The target is a DUF2794 domain-containing protein from Alphaproteobacteria: MLAQGESENVSQRAPQRGGATVFSRAELSKIFSIYGQFVAAGEWRDYAIDHLRDAAVFSVFRRASEMPLYRIEKRPKLAARQGAWVVVSMSGAILKRGHDLAQVLRVFDRKRLRLAD

The starting binder is a 123-residue nanobody: EVQLVESGGGLVQAGGSLRLSCAASGFTFSSSIMGWYRQAPGKQRVVVASIFGDWLTNYSNSVKGRFTISRDNAKNTVYLQMNSLKPEDTAVYYCAKLTSMRATPTPDSVEYWGQGTQVTVSS

Modelled complex:
Amino acid sequence: MLAQGESENVSQRAPQRGGATVFSRAELSKIFSIYGQFVAAGEWRDYAIDHLRDAAVFSVFRRASEMPLYRIEKRPKLAARQGAWVVVSMSGAILKRGHDLAQVLRVFDRKRLRLAD
Amino acid sequence: EVQLVESGGGLVQAGGSLRLSCAASGFTFSSSIMGWYRQAPGKQRVVVASIFGDWLTNYSNSVKGRFTISRDNAKNTVYLQMNSLKPEDTAVYYCAKLTSMRATPTPDSVEYWGQGTQVTVSS
Repeated sequence: MLAQGESENVSQRAPQRGGATVFSRAELSKIFSIYGQFVAAGEWRDYAIDHLRDAAVFSVFRRASEMPLYRIEKRPKLAARQGAWVVVSMSGAILKRGHDLAQVLRVFDRKRLRLAD
Repeated sequence: EVQLVESGGGLVQAGGSLRLSCAASGFTFSSSIMGWYRQAPGKQRVVVASIFGDWLTNYSNSVKGRFTISRDNAKNTVYLQMNSLKPEDTAVYYCAKLTSMRATPTPDSVEYWGQGTQVTVSS
């Protein structure tokens, strides 16, 4: 009997020889600092980290089975333009972008987040 | 060419311990997300533990407190220390290179699998 996932070739997720975009430890430390505050407040319950060719994406969820509430994206190709960092809402709207991660993460300040509602 | 080679499996009595190793090559190991999965006979392959860096780890509820995932980036090796083994831990254990890591484990994030190593826990 073929189980789901066993019938799919792992090589279909083409290997990225040294090409994936990744978060640094310092970047993740900043992101997890915010994440922990929202977990303590009962608003976020799960996360996902994706290291893709053109982006590293940190997704936050109210519950693991739902769509992400927000995505925090690192896109190095945009570093010389609008900046490598973007926060995107569930609807796909760009809530903040910029060159400095700490500044972009301020979109999650309680005052700014409540105002954006 | 990506290679993941597991070792350290074997037969052990319930309550015993084993340490699995996975030697990795063919990719930038230090920035990778790595994990251990297991498959019992006739069952789906399921996540056991995952790790990013030397500090960010996740565990399935069934092994939390008994198993420890770790890595040595200088040796391109990921480990699984398995303590307080139970017959229910009997499975083929697979090293995996992941594209994603979640606090709630999922099977769909694996980019490459190792060949597997058998762990048998006798009662």

The site centres on a target strand running from R45 to H51, with helical residues such as R25, L28 and F32 and several loops nearby. The binder's CDR3 loop lies along the strand, CDR2 meets the helical surface, and CDR1 sits by target V22 and H51.

All structures and binding outcomes here are computed predictions, not laboratory measurements. Residues are numbered sequentially along each chain, not by an antibody scheme. Each round mutates the baseline, the best binder so far, and is judged against it.

Round 1. Does E111->D reduce how well the binder holds onto the target?

Prediction: No, the hold is about the same. In CDR3, E111 only grazes target V10. The shorter aspartate keeps the charge but has no steady partner in a shifted pose, so there seems to be little to lose. The baseline stays.

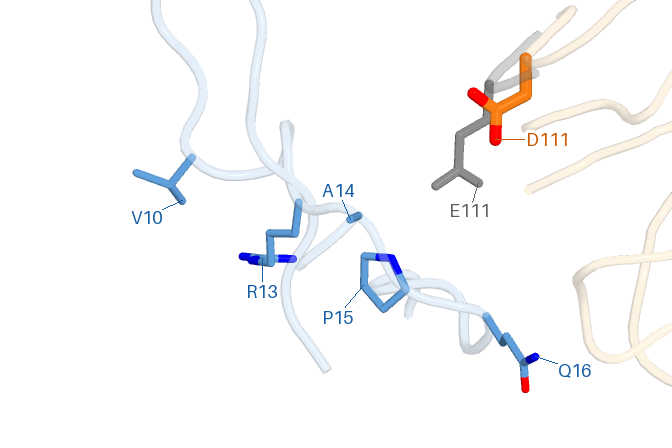
E111->D near target V10, R13, A14, P15 and Q16, with the old side chain gray, the new one orange and target residues blue. In every panel, a dashed line is a polar contact in that particular model; the text follows the consensus of the predictions, so the two can differ.

Round 2. True or false: T99->Y makes the binder weaker.

Prediction: False; binding barely shifts. This CDR3 position trades a backbone hydrogen bond with target H51 for packing against target R13. The pose moves, and binder T104 loses a hydrogen bond to target D46 and its contact with target A64. Gains and losses may cancel, and the baseline stays.

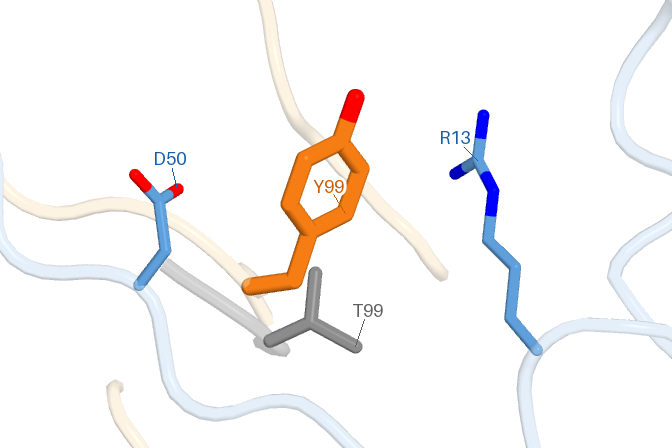
T99->Y with target R13 and D50.

Round 3. Does S100->G make this a better or a worse binder?

Prediction: Neither; it stays comparable. Serine in CDR3 rests against target D50, whereas glycine, lacking a side chain, only brushes target I49 and D50. The pose shifts and binder T104 leaves target A64. These contacts appear to matter little here, and the baseline keeps S100.

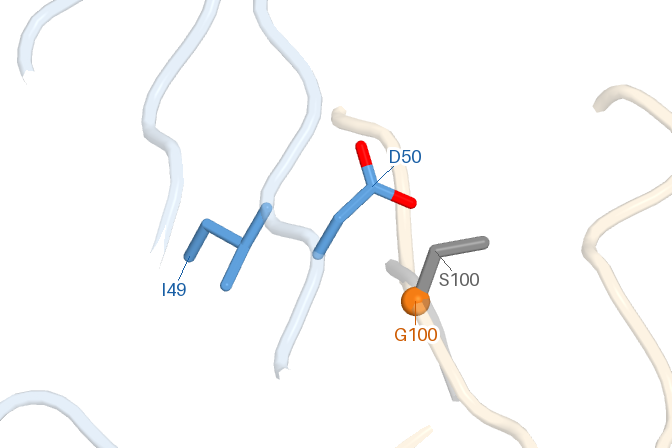
S100->G with target I49 and D50.

Round 4. Will the target be bound less tightly after M101->W?

Prediction: No, about equally tightly. Both residues link the CDR3 backbone to that of target I49. Tryptophan also packs against target Y47 and I49 and hydrogen-bonds to Y47. The pose shifts, so accommodating the bulky ring may offset the added contacts. The baseline is unchanged.

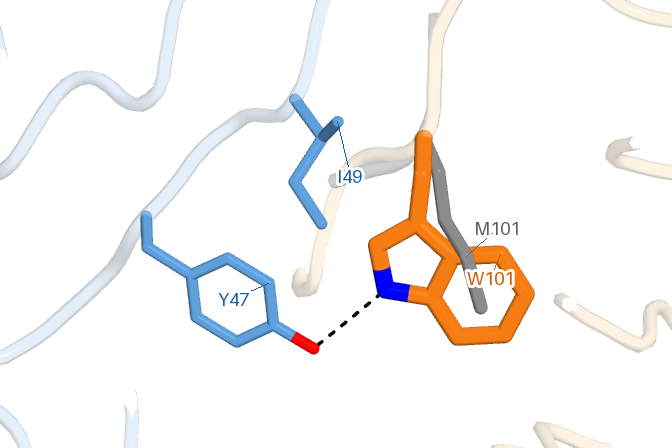
M101->W with target Y47 and I49.

Round 5. Does S31->F loosen the binder's hold?

Prediction: Yes, the hold is reduced. The small CDR1 serine sits against target V22. With phenylalanine, the binder cannot be placed reliably, so its new contacts are unknown and crowding by the ring is only a guess. The baseline keeps S31.

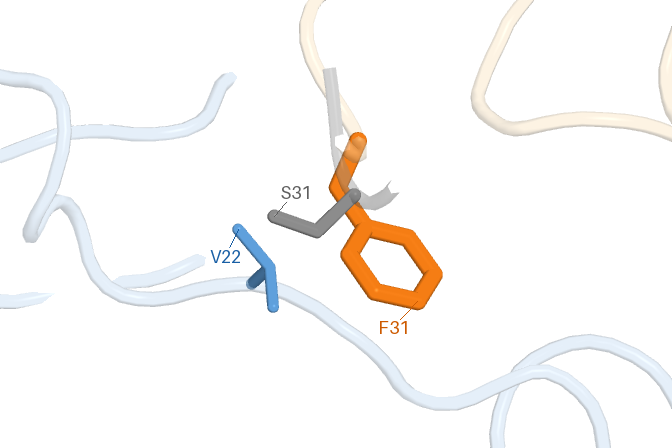
S31->F with target V22.

Round 6. True or false: F52->L/M101->F/E111->D weakens binding.

Prediction: False, binding becomes far stronger. In a shifted pose, CDR2 position 52 moves its packing from target L28 to I49 while keeping target H51. Binder F101 retains the backbone bond to target I49 and adds packing against target Y47 and I49, a hydrophobic surface suited to a ring. Binder D111 has no steady contact, as in round 1. This round cannot apportion the credit, and all three mutations enter the baseline.

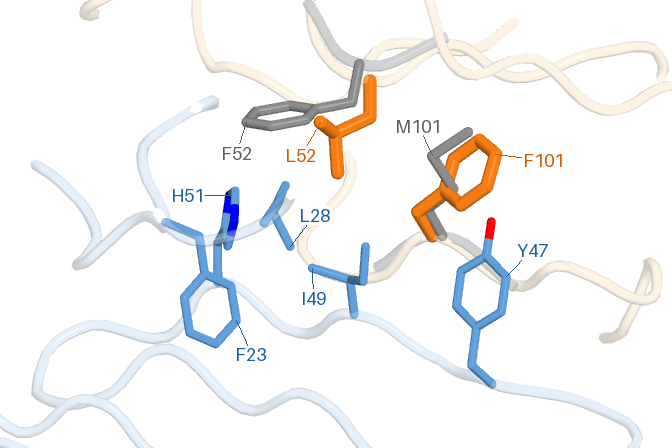
F52->L/M101->F with target F23, L28, Y47, I49 and H51.

Round 7. Is the binder better or worse after F101->I?

Prediction: Far worse. Isoleucine keeps both the backbone bond and the packing with target I49 but loses target Y47. Binder S100 gains packing against target D50, which does not compensate. The short, branched side chain probably cannot span the surface that the ring covers. F101 stays.

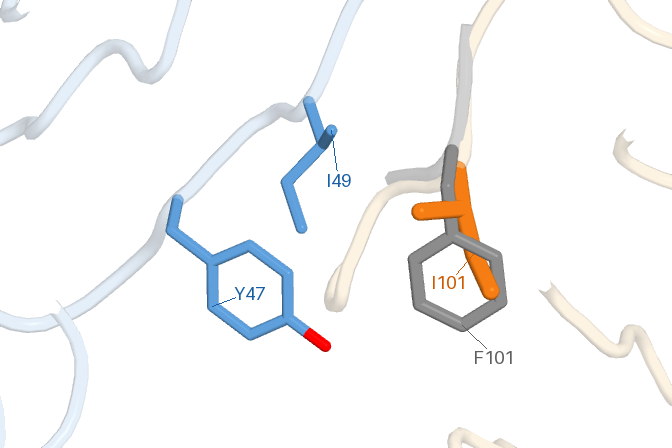
F101->I with target Y47 and I49.

Round 8. Will the target be bound less tightly after S31->N/F101->M/T104->G?

Prediction: Yes, less tightly. N31 still touches target V22, but M101 keeps only its backbone bond to target I49. In CDR3, G104 gives up threonine's backbone hydrogen bond to target D46 and contact with target A64. As the pose shifts, binder S100 exchanges its hydrogen bond to target D50 for packing. Any of these losses could contribute, and no mutation is kept.

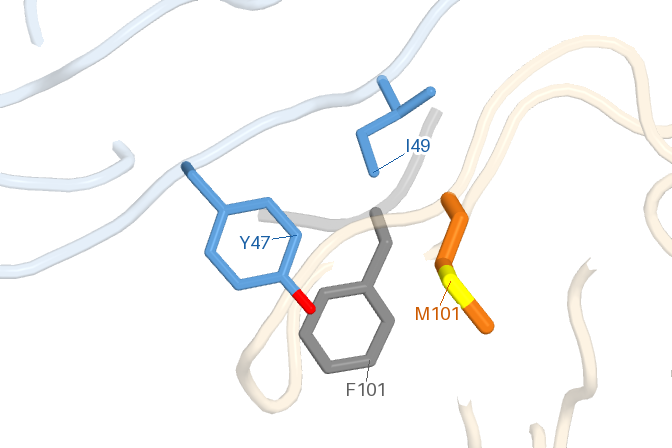
F101->M with target Y47 and I49.

Round 9. Does A103->Q reduce the binder's grip?

Prediction: No, the grip becomes firmer. Alanine in CDR3 already lies against target Y47 and pairs with its backbone. Glutamine keeps both contacts, packs against target D46, and hydrogen-bonds to target Y35 and the R45 backbone. Its longer, polar side chain seems to outweigh the loss of the bond between binder S100 and target D50. Q103 joins the baseline.

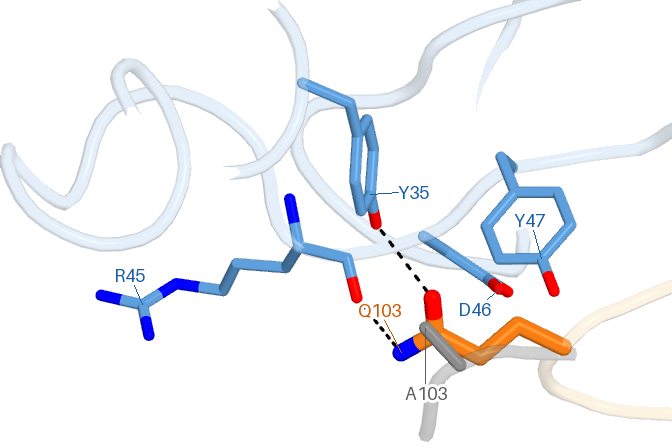
A103->Q with target Y35, R45, D46 and Y47.

Round 10. True or false: R102->I makes the binder weaker.

Prediction: True, far weaker. Arginine in CDR3 lies against target A48, while isoleucine only skims target Y47 and A48. Binder Q103 and T104 each lose a contact with target D46, although W55 gains target F32 and S100 bonds to target D50. Branching near the backbone may disturb this stretch of the loop. R102 stays.

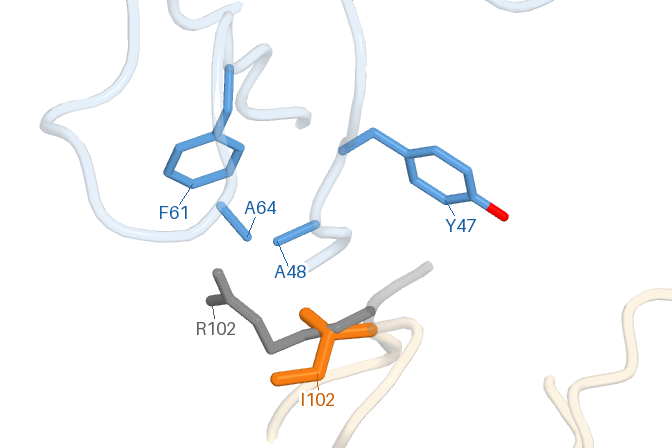
R102->I with target Y47, A48, F61 and A64.

Round 11. Does W55->K give a better or a worse binder?

Prediction: A worse binder. The CDR2 tryptophan covers target R25 and L28. Lysine gives up that packing and puts a positive charge beside the positive R25. Both changes are plausibly costly, even though binder D54 gains a salt bridge to that arginine. The baseline keeps W55.

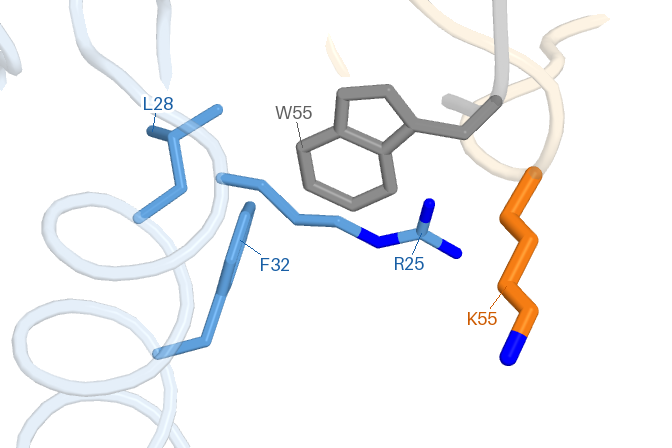
W55->K with target R25, L28 and F32.

Round 12. Will the target be held less tightly after T28->V/S31->K/F101->I?

Prediction: Yes, less tightly. In CDR1, position 28 has no steady contact before or after, and K31 settles against target V22, which serine now only grazes. I101 again loses target Y47, making it the likeliest cause given round 7. Contacts gained by binder I33, L52 and D54 do not make up the difference, and the baseline stays.

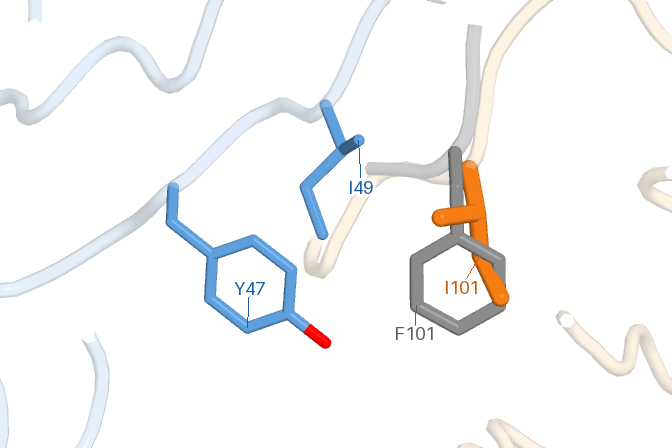
F101->I with target Y47 and I49.

Round 13. Does S31->N reduce how well the binder holds on?

Prediction: No, the hold is essentially unaffected. Serine lightly touches target V22 and H51, while asparagine packs against V22. The pose shifts, and binder S100 gains hydrogen bonds to target D50 and the I49 backbone. The contacts do not explain why no benefit follows. S31 stays.

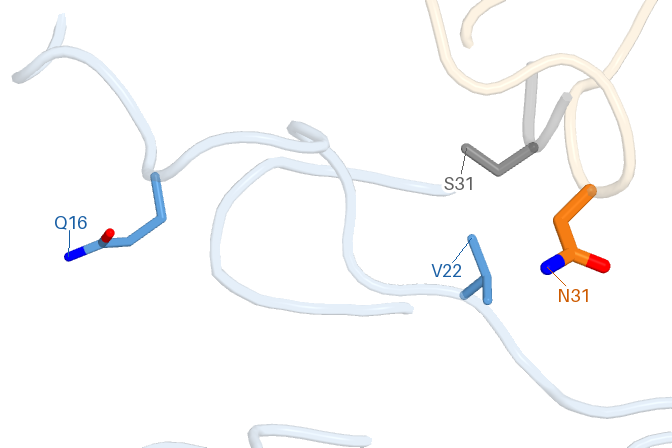
S31->N with target Q16 and V22.

Round 14. True or false: R102->Y weakens binding.

Prediction: True, binding becomes weaker. Tyrosine meets target A48 as arginine does, but the pose moves: binder T104 loses target A64, while S100 gains a bond to target D50. Arginine's flexibility, or its charge near the acidic target D46 and D50, may supply something that both tyrosine and isoleucine lack. The baseline keeps R102.

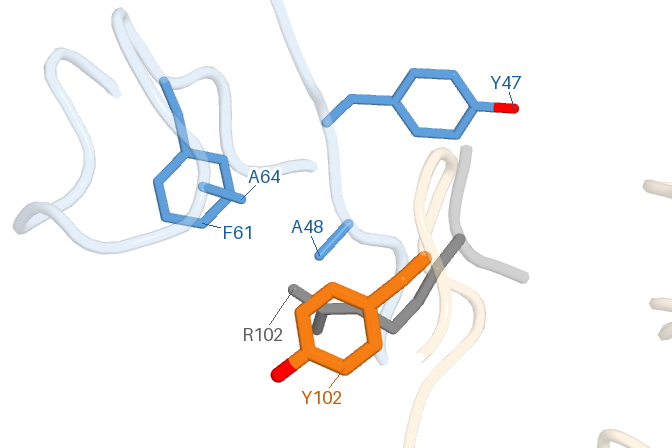
R102->Y with target Y47, A48, F61 and A64.

Round 15. Is this a better or a worse binder with F101->M alone?

Prediction: A worse binder. Methionine preserves the backbone bond to target I49 but loses the packing against target Y47 and I49. Binder I33, L52 and N58 gain contacts without compensating. This reversal isolates one mutation from round 6 and supports a contribution from the phenylalanine ring itself. F101 stays.

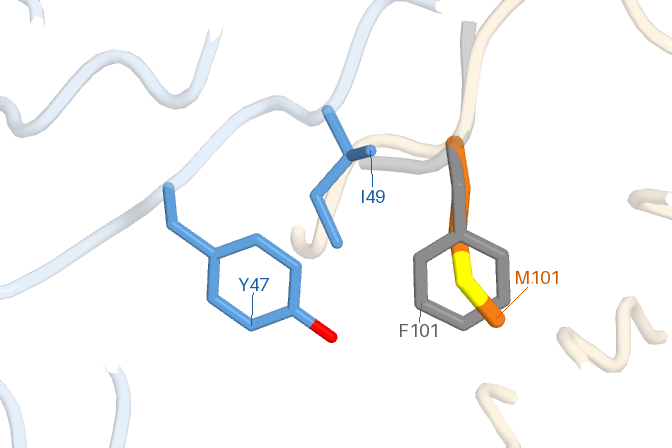
F101->M with target Y47 and I49.

Round 16. Will the target be bound less tightly after T99->Y on the present baseline?

Prediction: No, more tightly. Here threonine only brushes target I49, D50 and H51. Tyrosine packs against target R13 and L52 and pairs with the backbone of target H51. In the shifted pose, binder I33, D54 and S100 engage target H51, R25 and D50 respectively, while Q103 loses its bond to target Y35. The mutation that costs a backbone bond in round 2 now adds one, which may explain the different outcome. Y99 joins the baseline.

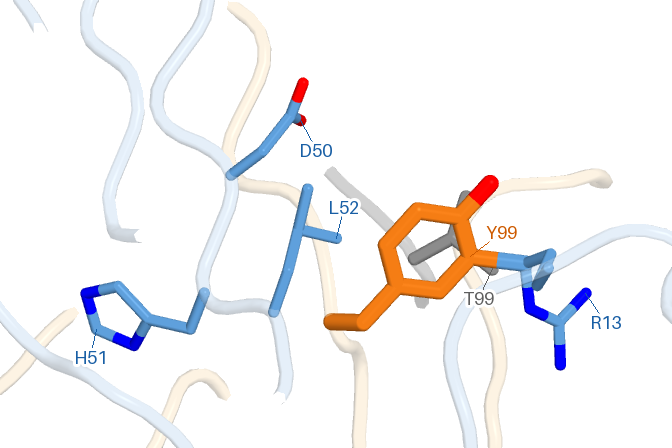
T99->Y with target R13, D50, H51 and L52.

Round 17. Does D54->T loosen the hold on the target?

Prediction: No, the hold is about the same. The CDR2 aspartate forms a salt bridge with target R25, which the neutral threonine hardly reaches. The pose shifts and binder R102 gains a salt bridge with target D50, perhaps balancing the loss. The baseline keeps D54.

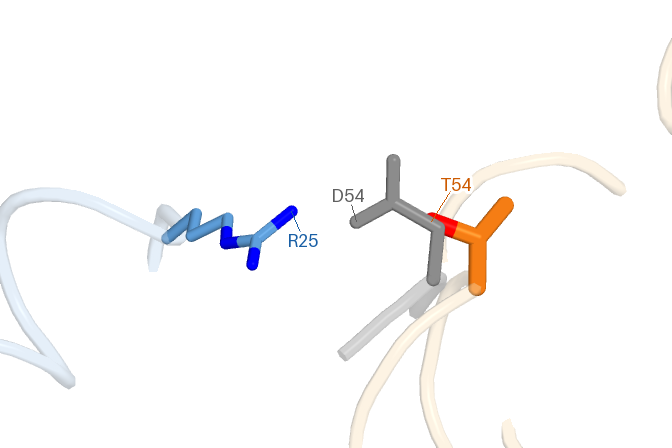
D54->T with target R25.

The best design carries F52->L/T99->Y/M101->F/A103->Q/E111->D. Its interface is confidently modelled, and it is predicted to bind far better than the start.

Its sequence is: EVQLVESGGGLVQAGGSLRLSCAASGFTFSSSIMGWYRQAPGKQRVVVASILGDWLTNYSNSVKGRFTISRDNAKNTVYLQMNSLKPEDTAVYYCAKLYSFRQTPTPDSVDYWGQGTQVTVSS

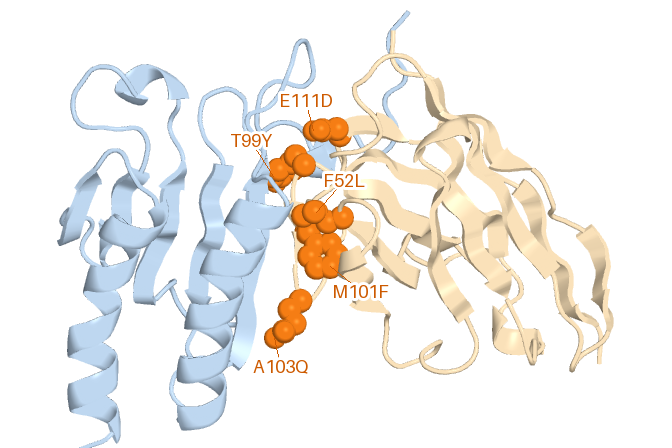
The final complex, with the target pale blue, the binder pale orange and side chains that differ from the start as orange spheres.

The predictions favor a CDR3 whose backbone pairs with target H51, I49 and Y47 through binder positions 99, 101 and 103. At 101 they favor phenylalanine, spanning target Y47 and I49; at 102, arginine lying over target A48; and at 103, glutamine reaching polar groups around target R45 and D46. Tyrosine at 99 adds packing against target R13 and L52, but helps only in the baseline carrying the other retained mutations. In CDR2, they favor tryptophan at 55 against the target's helical surface. Binder L52 and D111, the latter ending in a salt bridge with target R13, have no separately demonstrated benefit.

Binder positions 54 and 100 tolerate the substitutions tried, and 31 accepts asparagine. The predictions argue against phenylalanine at 31, lysine at 55 beside target R25, methionine or isoleucine at 101, and isoleucine or tyrosine at 102.